A tyrosine on a surface loop is the landmark of this site on the target, a DUF4304 domain-containing protein from Hymenobacter. The binder is an 81-residue minibinder with two helices.

Target sequence: MLDKFDVQAQFTRLLSGKLWPEFKKRGYKRHCGNFRYYDAAGWGKIVNVQKSAFSTKGNISFTINTGLYLREAERYLMGRANEEKFLEPDCLIRKRIGSLAGNDLDLWYNLDGQTVWSDVEAVVTQDVHQVVLPYLDGIRSVEDIMHQLFRERGPGVFAGIRALFVYGRKAEARQWLADEQNSTVYTYRKKQLQELSRELDATE

Starting binder: DDDDEEIKKEIRLRMEKAMDELKEIKKEIKSVMKEMEEAPSNGMSPEEMRAFMALLKRLRNELQRVMESLESLKQELEEEQ

Co-folded model of the target and the binder:
């Protein structure tokens, strides 16, 4: 039977010994459960290994979050930017590993005293190699992030429209805004979209 | 050290913003549900119903993402201890 130190040690070995080396060789930097890549042109990508708030010392549940970061979008939205120390929640496009893999938005992994370490290691490693790394490796520029934002048009409509606008894609931002205005039947949303339209007019 | 305290300050600021965002999303969900309740059932088209349901799903996903952000920020703050 494993005690709480054994479970925590297994989690640390997974992070440091199995997950981190794949990101290290790709030029990421690490801080705790965050593997962060930041480019001087003001974009970045991140993996965040998140423990559940319900984890205990003898029972760790965790998931893998990803984020795509745009400095100038953060500066506009928040009034300041973390830049090379950006956090996963600072990212414009955020996807959990279950979402990246398809329809499972709440994929969590578990380590406890009954866990066979090699089974968890194999599953997490496979998911990172087959889902996370191909996704992140495809992002190499501001343009790649903007392309994904434009293609997906979500989940953050207001932040997405603002990001397009800030990065000089004003016609695309206004087309997205117009499409949202034309498709919504919801009165409160119509008011929000009118306010955004006034914001963009005033910023030009 | 000074870098650690600056990181904690930024984390706390993000948490405050996330809590404000939660309040706004919850208010928007309530507003959407009220608008759906007040629409005559015979007067709402299937297309309009699908649009409202899609909006609610999007708002619930946004709510979940902000809650997840708060958990992540709390973890970041604890790791800086």
């Amino acid at each position: 039977m494993l005690d709480k130190f054994d479970v925590q040690a297994q989690f640390t070995r997974l992070l440091s010994g199995k997950l981190w080396p794949e990101f290290k060789k790709r030029g990421y930097k690490r801080h705790c459960g965050n593997f962060r890549y930041y480019d001087a042109a003001g974009w970045g990508k991140i993996v965040n290994v998140q423990k559940s708030a319900f984890s205990t010392k003898g029972n760790i549940s965790f998931t893998i979050n990803t984020g795509l970061y745009l400095r100038e979008a953060e500066r506009y939205l928040m009034g300041r930017a973390n830049e090379e120390k950006f956090l996963e929640p600072d990212c414009l496009i955020r996807k959990r590993i279950g979402s990246l893999a398809g329809n499972d938005l709440d994929l969590w992994y578990n380590l406890d005293g009954q866990t066979v370490w090699s089974d968890v290691e194999a599953v997490v490693t496979q998911d990172v190699h087959q889902v996370v790394l191909p996704y992140l490796d495809g992002i190499r520029s501001v343009e790649d992030i903007m392309h994904q934002l434009f293609r997906e048009r979500g989940p953050g409509v207001f932040a997405g429209i603002r990001a397009l606008f800030v990065y000089g894609r004003k016609a695309e931002a206004r087309q997205w805004l117009a499409d949202e205005q034309n498709s919504t039947v919801y009165t409160y949303r119509k008011k929000q979209l009118q306010e955004l339209s006034r914001e963009l007019d005033a910023t030009e | 050290d000074d870098d650690d305290e600056e990181i904690k300050k930024e984390i706390r600021l993000r948490m405050e913003k996330a809590m404000d965002e939660l309040k706004e999303i919850k208010k928007e969900i309530k507003s959407v549900m009220k608008e759906m309740e007040e629409a005559p059932s015979n007067g709402m088209s299937p297309e309009e119903m699908r649009a409202f349901m899609a909006l609610l799903k999007r708002l619930r996903n946004e709510l979940q993402r902000v809650m997840e952000s708060l958990e992540s920020l709390k973890q970041e703050l604890e790791e800086e201890q």

All structures here are computed, and each outcome comes from comparing predicted interfaces, with nothing measured. Every replacement is made in the binder and judged against the running best.

## Trial 1

Problem: What does Ser31→Gly do in the first helix?

Solution: It ranks better and is kept. Serine hydrogen-bonds to the target's Tyr186 and rests against it, while glycine only grazes it. The lost contacts do not explain the gain, though the ring may benefit from extra room.

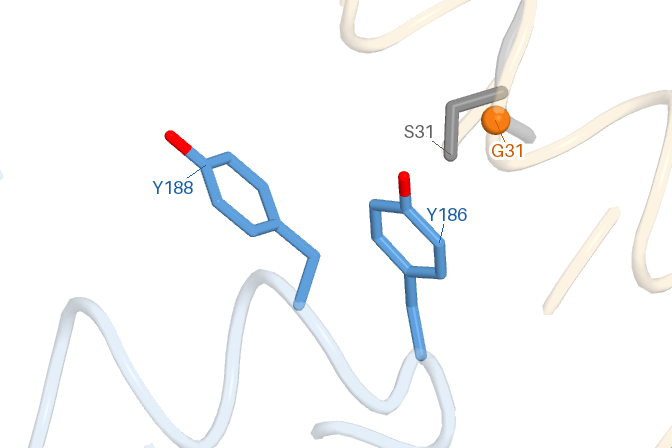
Ser31→Gly near target Tyr186 and Tyr188, with the old side chain gray, the new orange and the target's residues blue. In every panel, a dashed line is a polar contact in that particular model; the text follows the consensus of the predictions, so the two can differ.

## Trial 2

Problem: How do Leu73→Val and Glu80→Asn fare together in the second helix?

Solution: The pair ranks far worse and is dropped. Leu73 lies against target Pro89 and Glu80 hydrogen-bonds to target His31, but the variant has no reliable predicted placement. Both new side chains are shorter, and either could be responsible.

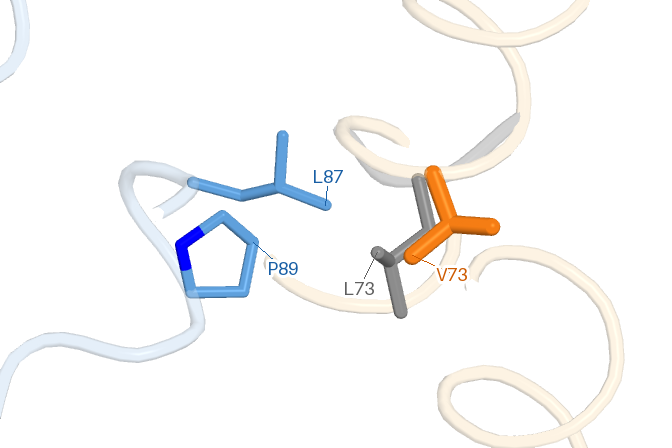
Leu73→Val on the earlier pose, with target Leu87 and Pro89.

## Trial 3

Problem: What follows from Gly31→Phe?

Solution: The design ranks worse, so glycine stays. The new ring finds no steady partner, even with target Tyr186 nearby. With glycine ahead of both serine and phenylalanine, small size seems to suit this position.

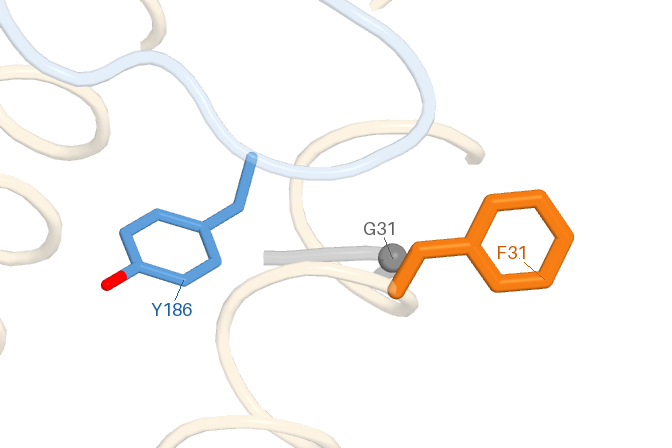
Gly31→Phe beside target Tyr186.

## Trial 4

Problem: What is the effect of Glu28→Asp in the first helix?

Solution: It ranks far worse and is discarded. Glutamate leans on target Tyr188 and forms a salt bridge with target Arg189, whereas aspartate leaves the docking uncertain. The charge is unchanged, so shorter reach is a likely cause.

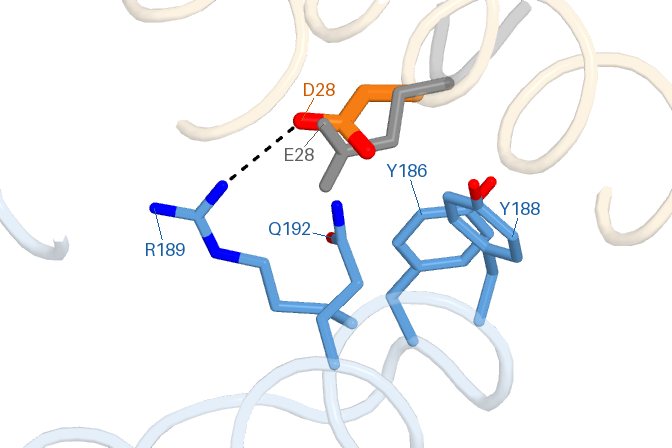
Glu28→Asp with target Tyr186, Tyr188, Arg189 and Gln192.

## Trial 5

Problem: How does Leu73→Tyr compare?

Solution: Tyrosine ranks better and joins the running best. It keeps leucine's contact with target Pro89, extends to Leu87 and hydrogen-bonds to Asp90. A ring tipped with a hydroxyl appears well matched to this nonpolar patch with an acidic edge. Binder Glu6 also gains a salt bridge with target Arg80.

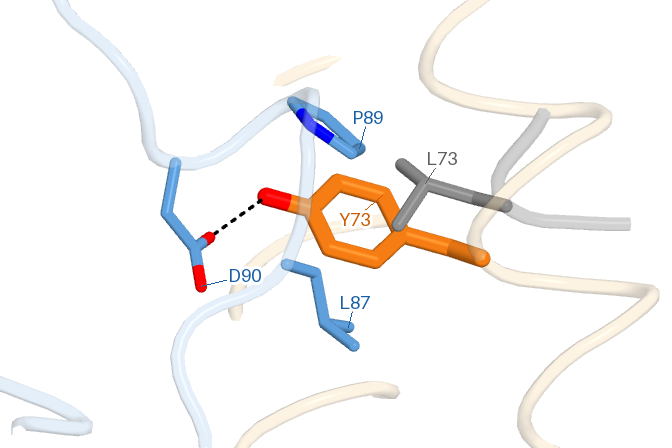
Leu73→Tyr with target Leu87, Pro89 and Asp90.

## Trial 6

Problem: What comes of Glu24→Asp in the first helix?

Solution: The ranking is about the same, and Glu24 remains. Glutamate only brushes target Tyr188 and aspartate has no lasting contact, so there is probably little to lose here.

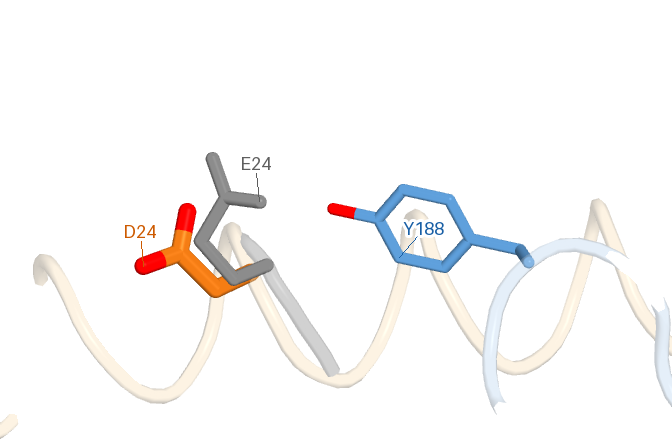
Glu24→Asp near target Tyr188.

## Trial 7

Problem: Where does Lys17→Ile, in the first helix, leave the design?

Solution: It ranks worse, and lysine is retained. Both side chains touch target Met78, but only lysine can also hydrogen-bond to its backbone. Binder Arg14 loses its bond to the target's Arg80 backbone too. A long side chain with a polar tip seems more useful than nonpolar contact alone.

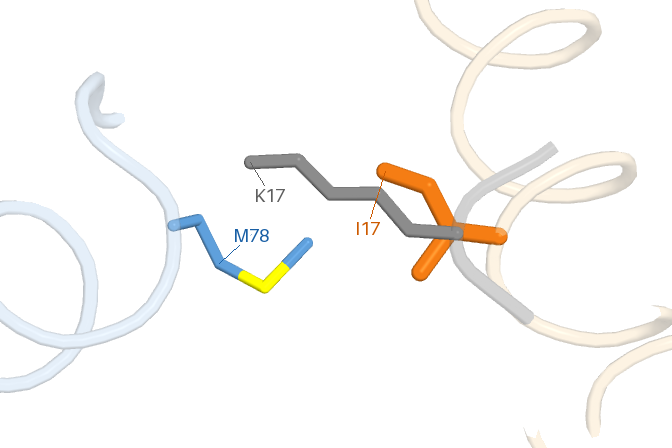
Lys17→Ile beside target Met78.

## Trial 8

Problem: What happens with Tyr73→Phe?

Solution: The variant ranks far worse, with no dependable pose, and tyrosine stays. Only the hydroxyl that bonds to target Asp90 is removed, suggesting that a ring here needs this anchor. Leucine docks without one, so the bond is not a requirement for every side chain.

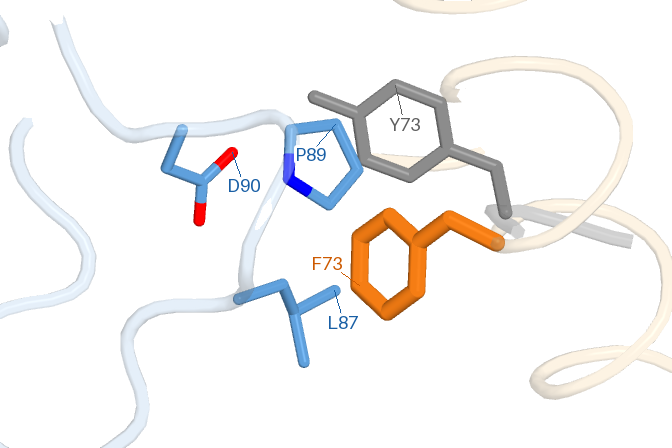
Tyr73→Phe on the earlier pose, with target Leu87, Pro89 and Asp90.

## Trial 9

Problem: How does the design respond to Glu62→Ala in the second helix?

Solution: It ranks far worse, and the replacement is set aside. Glu62 merely skims target Pro155 and Gly156, yet with alanine the binder cannot be placed with confidence. Such faint contacts do not account for the drop.

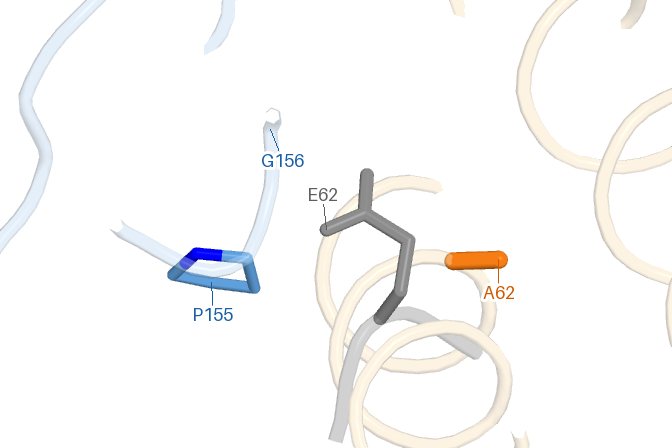
Glu62→Ala on the earlier pose, with target Pro155 and Gly156.

## Trial 10

Problem: What do Arg14→Lys and Glu71→Lys, one in each helix, do together?

Solution: They rank worse, and neither is kept. Lys14 preserves the salt bridges to target Glu74 and Asp90 but lacks arginine's hydrogen bond to the Arg80 backbone. Position 71 hardly meets target Gln50 with either charge. Arginine's broader bonding head may matter, although the two effects cannot be separated.

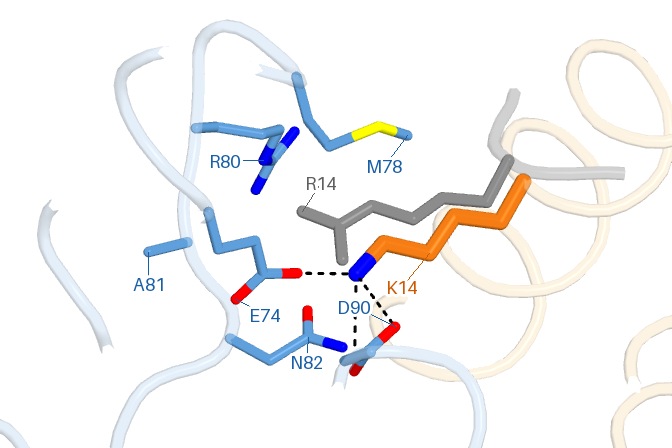
Arg14→Lys with target Glu74, Met78, Arg80 and Asp90.

## Trial 11

Problem: What results from Glu35→Gln in the first helix?

Solution: The two rank roughly level, so glutamate stays. Both sit against target Tyr186, and glutamine adds hydrogen bonds to Thr187 and the Val185 backbone. These bring no evident gain, and the charge seems dispensable.

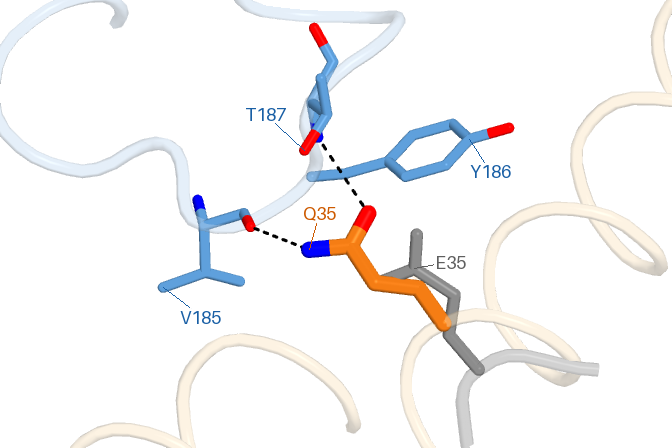
Glu35→Gln with target Val185, Tyr186 and Thr187.

## Trial 12

Problem: How does the combination of Glu28→Met and Leu55→Glu fare?

Solution: It ranks better, and both replacements carry forward. Met28 keeps the contacts with target Tyr186 and Tyr188 and adds a hydrogen bond from its own backbone to Tyr186. Glu55, on the second helix, takes over the salt bridge to target Arg189, which leucine only touched. Flexible, nonpolar methionine plausibly suits the two rings, but the credit belongs to the pair.

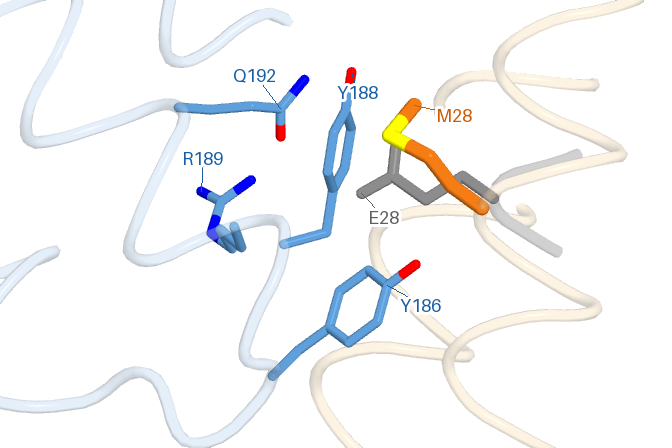
Glu28→Met with target Tyr186, Tyr188, Arg189 and Gln192.

## Trial 13

Problem: What does Arg65→Trp bring to the second helix?

Solution: Tryptophan ranks better and is adopted. Arginine hydrogen-bonds to the target's Leu92 backbone but sits near the like charge of Arg94. Tryptophan lies against target Arg94, Pro155 and Gly156, and its backbone bonds to Arg94. Trading repulsion for broad ring contact probably helps. Meanwhile, binder Glu55 exchanges its Arg189 salt bridge for a hydrogen bond to target Thr184.

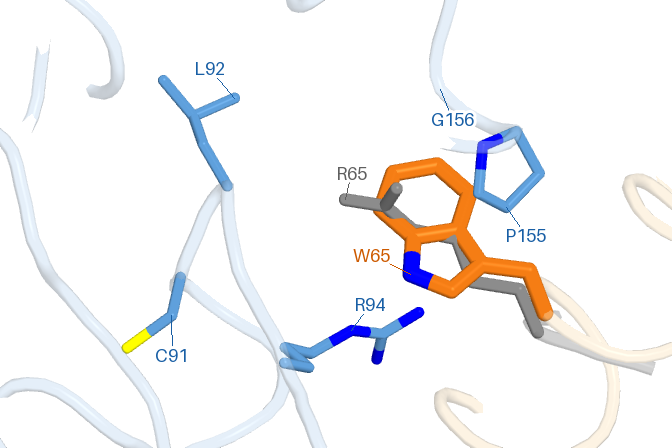
Arg65→Trp with target Leu92, Arg94, Pro155 and Gly156.

## Trial 14

Problem: What is the joint effect of Phe52→Tyr and Glu68→Gln in the second helix?

Solution: The ranking barely moves, and neither is taken up. Either ring at 52 rests on target Val185. Gln68 settles against target Arg96, which glutamate only grazes. Both positions appear tolerant, unless opposing effects cancel.

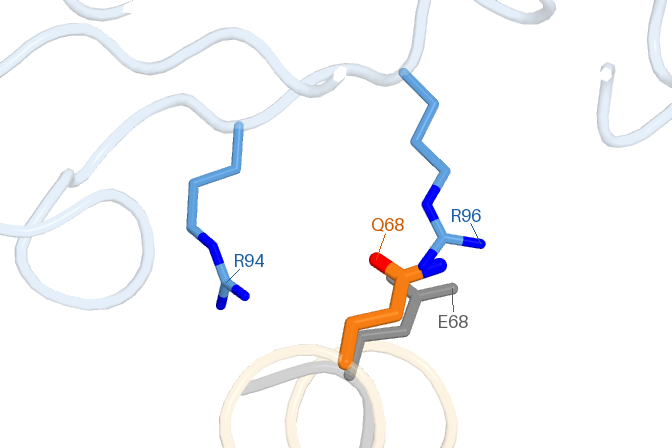
Glu68→Gln near target Arg94 and Arg96.

## Trial 15

Problem: How does Asn61→Ser, in the second helix, turn out?

Solution: It ranks much the same, leaving Asn61 in place. Both small polar residues scarcely reach target Pro155, so the position likely contributes little.

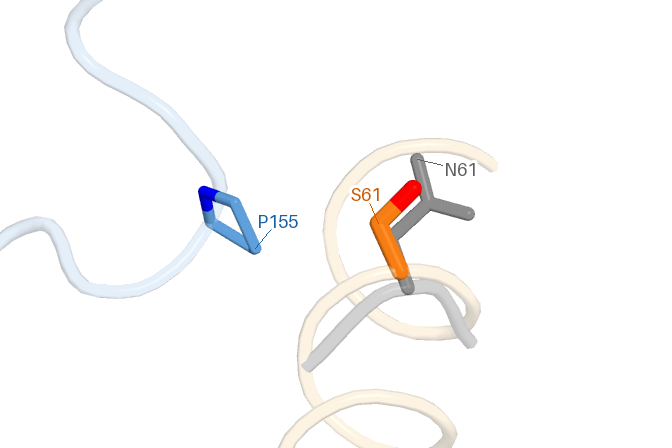
Asn61→Ser near target Pro155.

## Trial 16

Problem: What does Met28→Glu do in the running best?

Solution: It ranks far worse, and methionine is kept. The binder takes a different pose, and position 28 loses its hold on target Tyr186 and Tyr188 without finding a stable substitute. Glutamate serves here earlier alongside binder Leu55, so one possibility is that it now repels Glu55 near the same loop.

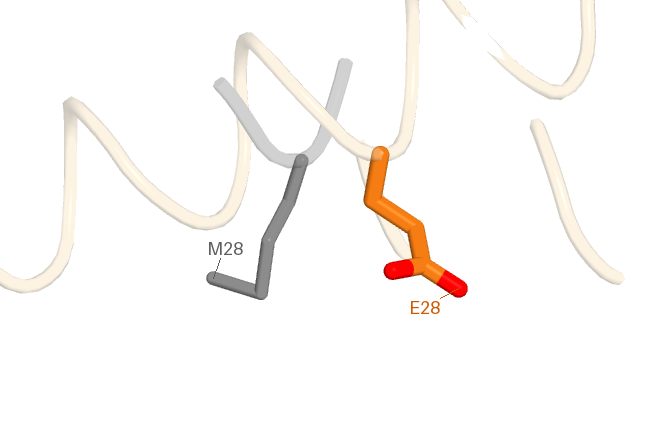
Met28→Glu with the old binder laid onto the new pose, and no target residue close enough to draw.

## What the target wants

The overall best is the design from trial 13, carrying Glu28→Met, Ser31→Gly, Leu55→Glu, Arg65→Trp and Leu73→Tyr. It ranks far better than the start, and its interface is predicted with confidence.

Final binder: DDDDEEIKKEIRLRMEKAMDELKEIKKMIKGVMKEMEEAPSNGMSPEEMRAFMAELKRLRNELQWVMESLESYKQELEEEQ

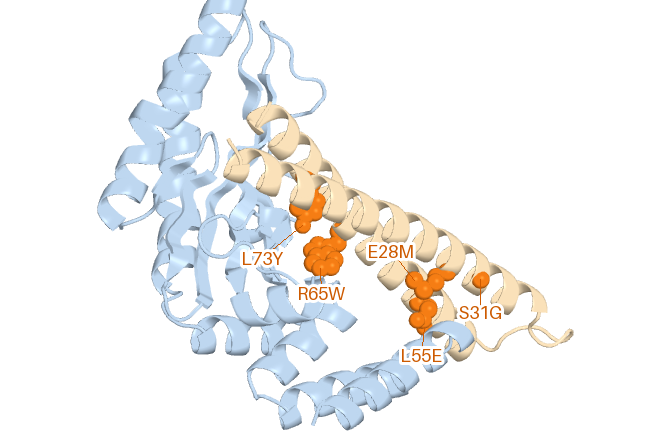
The final complex, with the target pale blue, the binder pale orange and side chains that differ from the start as orange spheres.

Around target Tyr186 and Tyr188, the predictions favor a long nonpolar side chain at binder position 28, paired with glutamate at 55, and glycine at 31. They favor tryptophan at 65 against target Arg94, Pro155 and Gly156, and tyrosine at 73 spanning target Leu87, Pro89 and Asp90.

The models also favor keeping binder Lys17 at target Met78 and, less certainly, Arg14 between target Glu74 and Asp90. Binder Glu62, which forms a salt bridge with target Arg189 in the final model, is worth preserving too. Positions 24, 35, 52, 61 and 68 appear to accept conservative replacements.

The predictions argue against aspartate at 28, glutamate at both 28 and 55, a bulky ring at 31, a ring without its hydroxyl at 73, and shortening 73 and 80 together.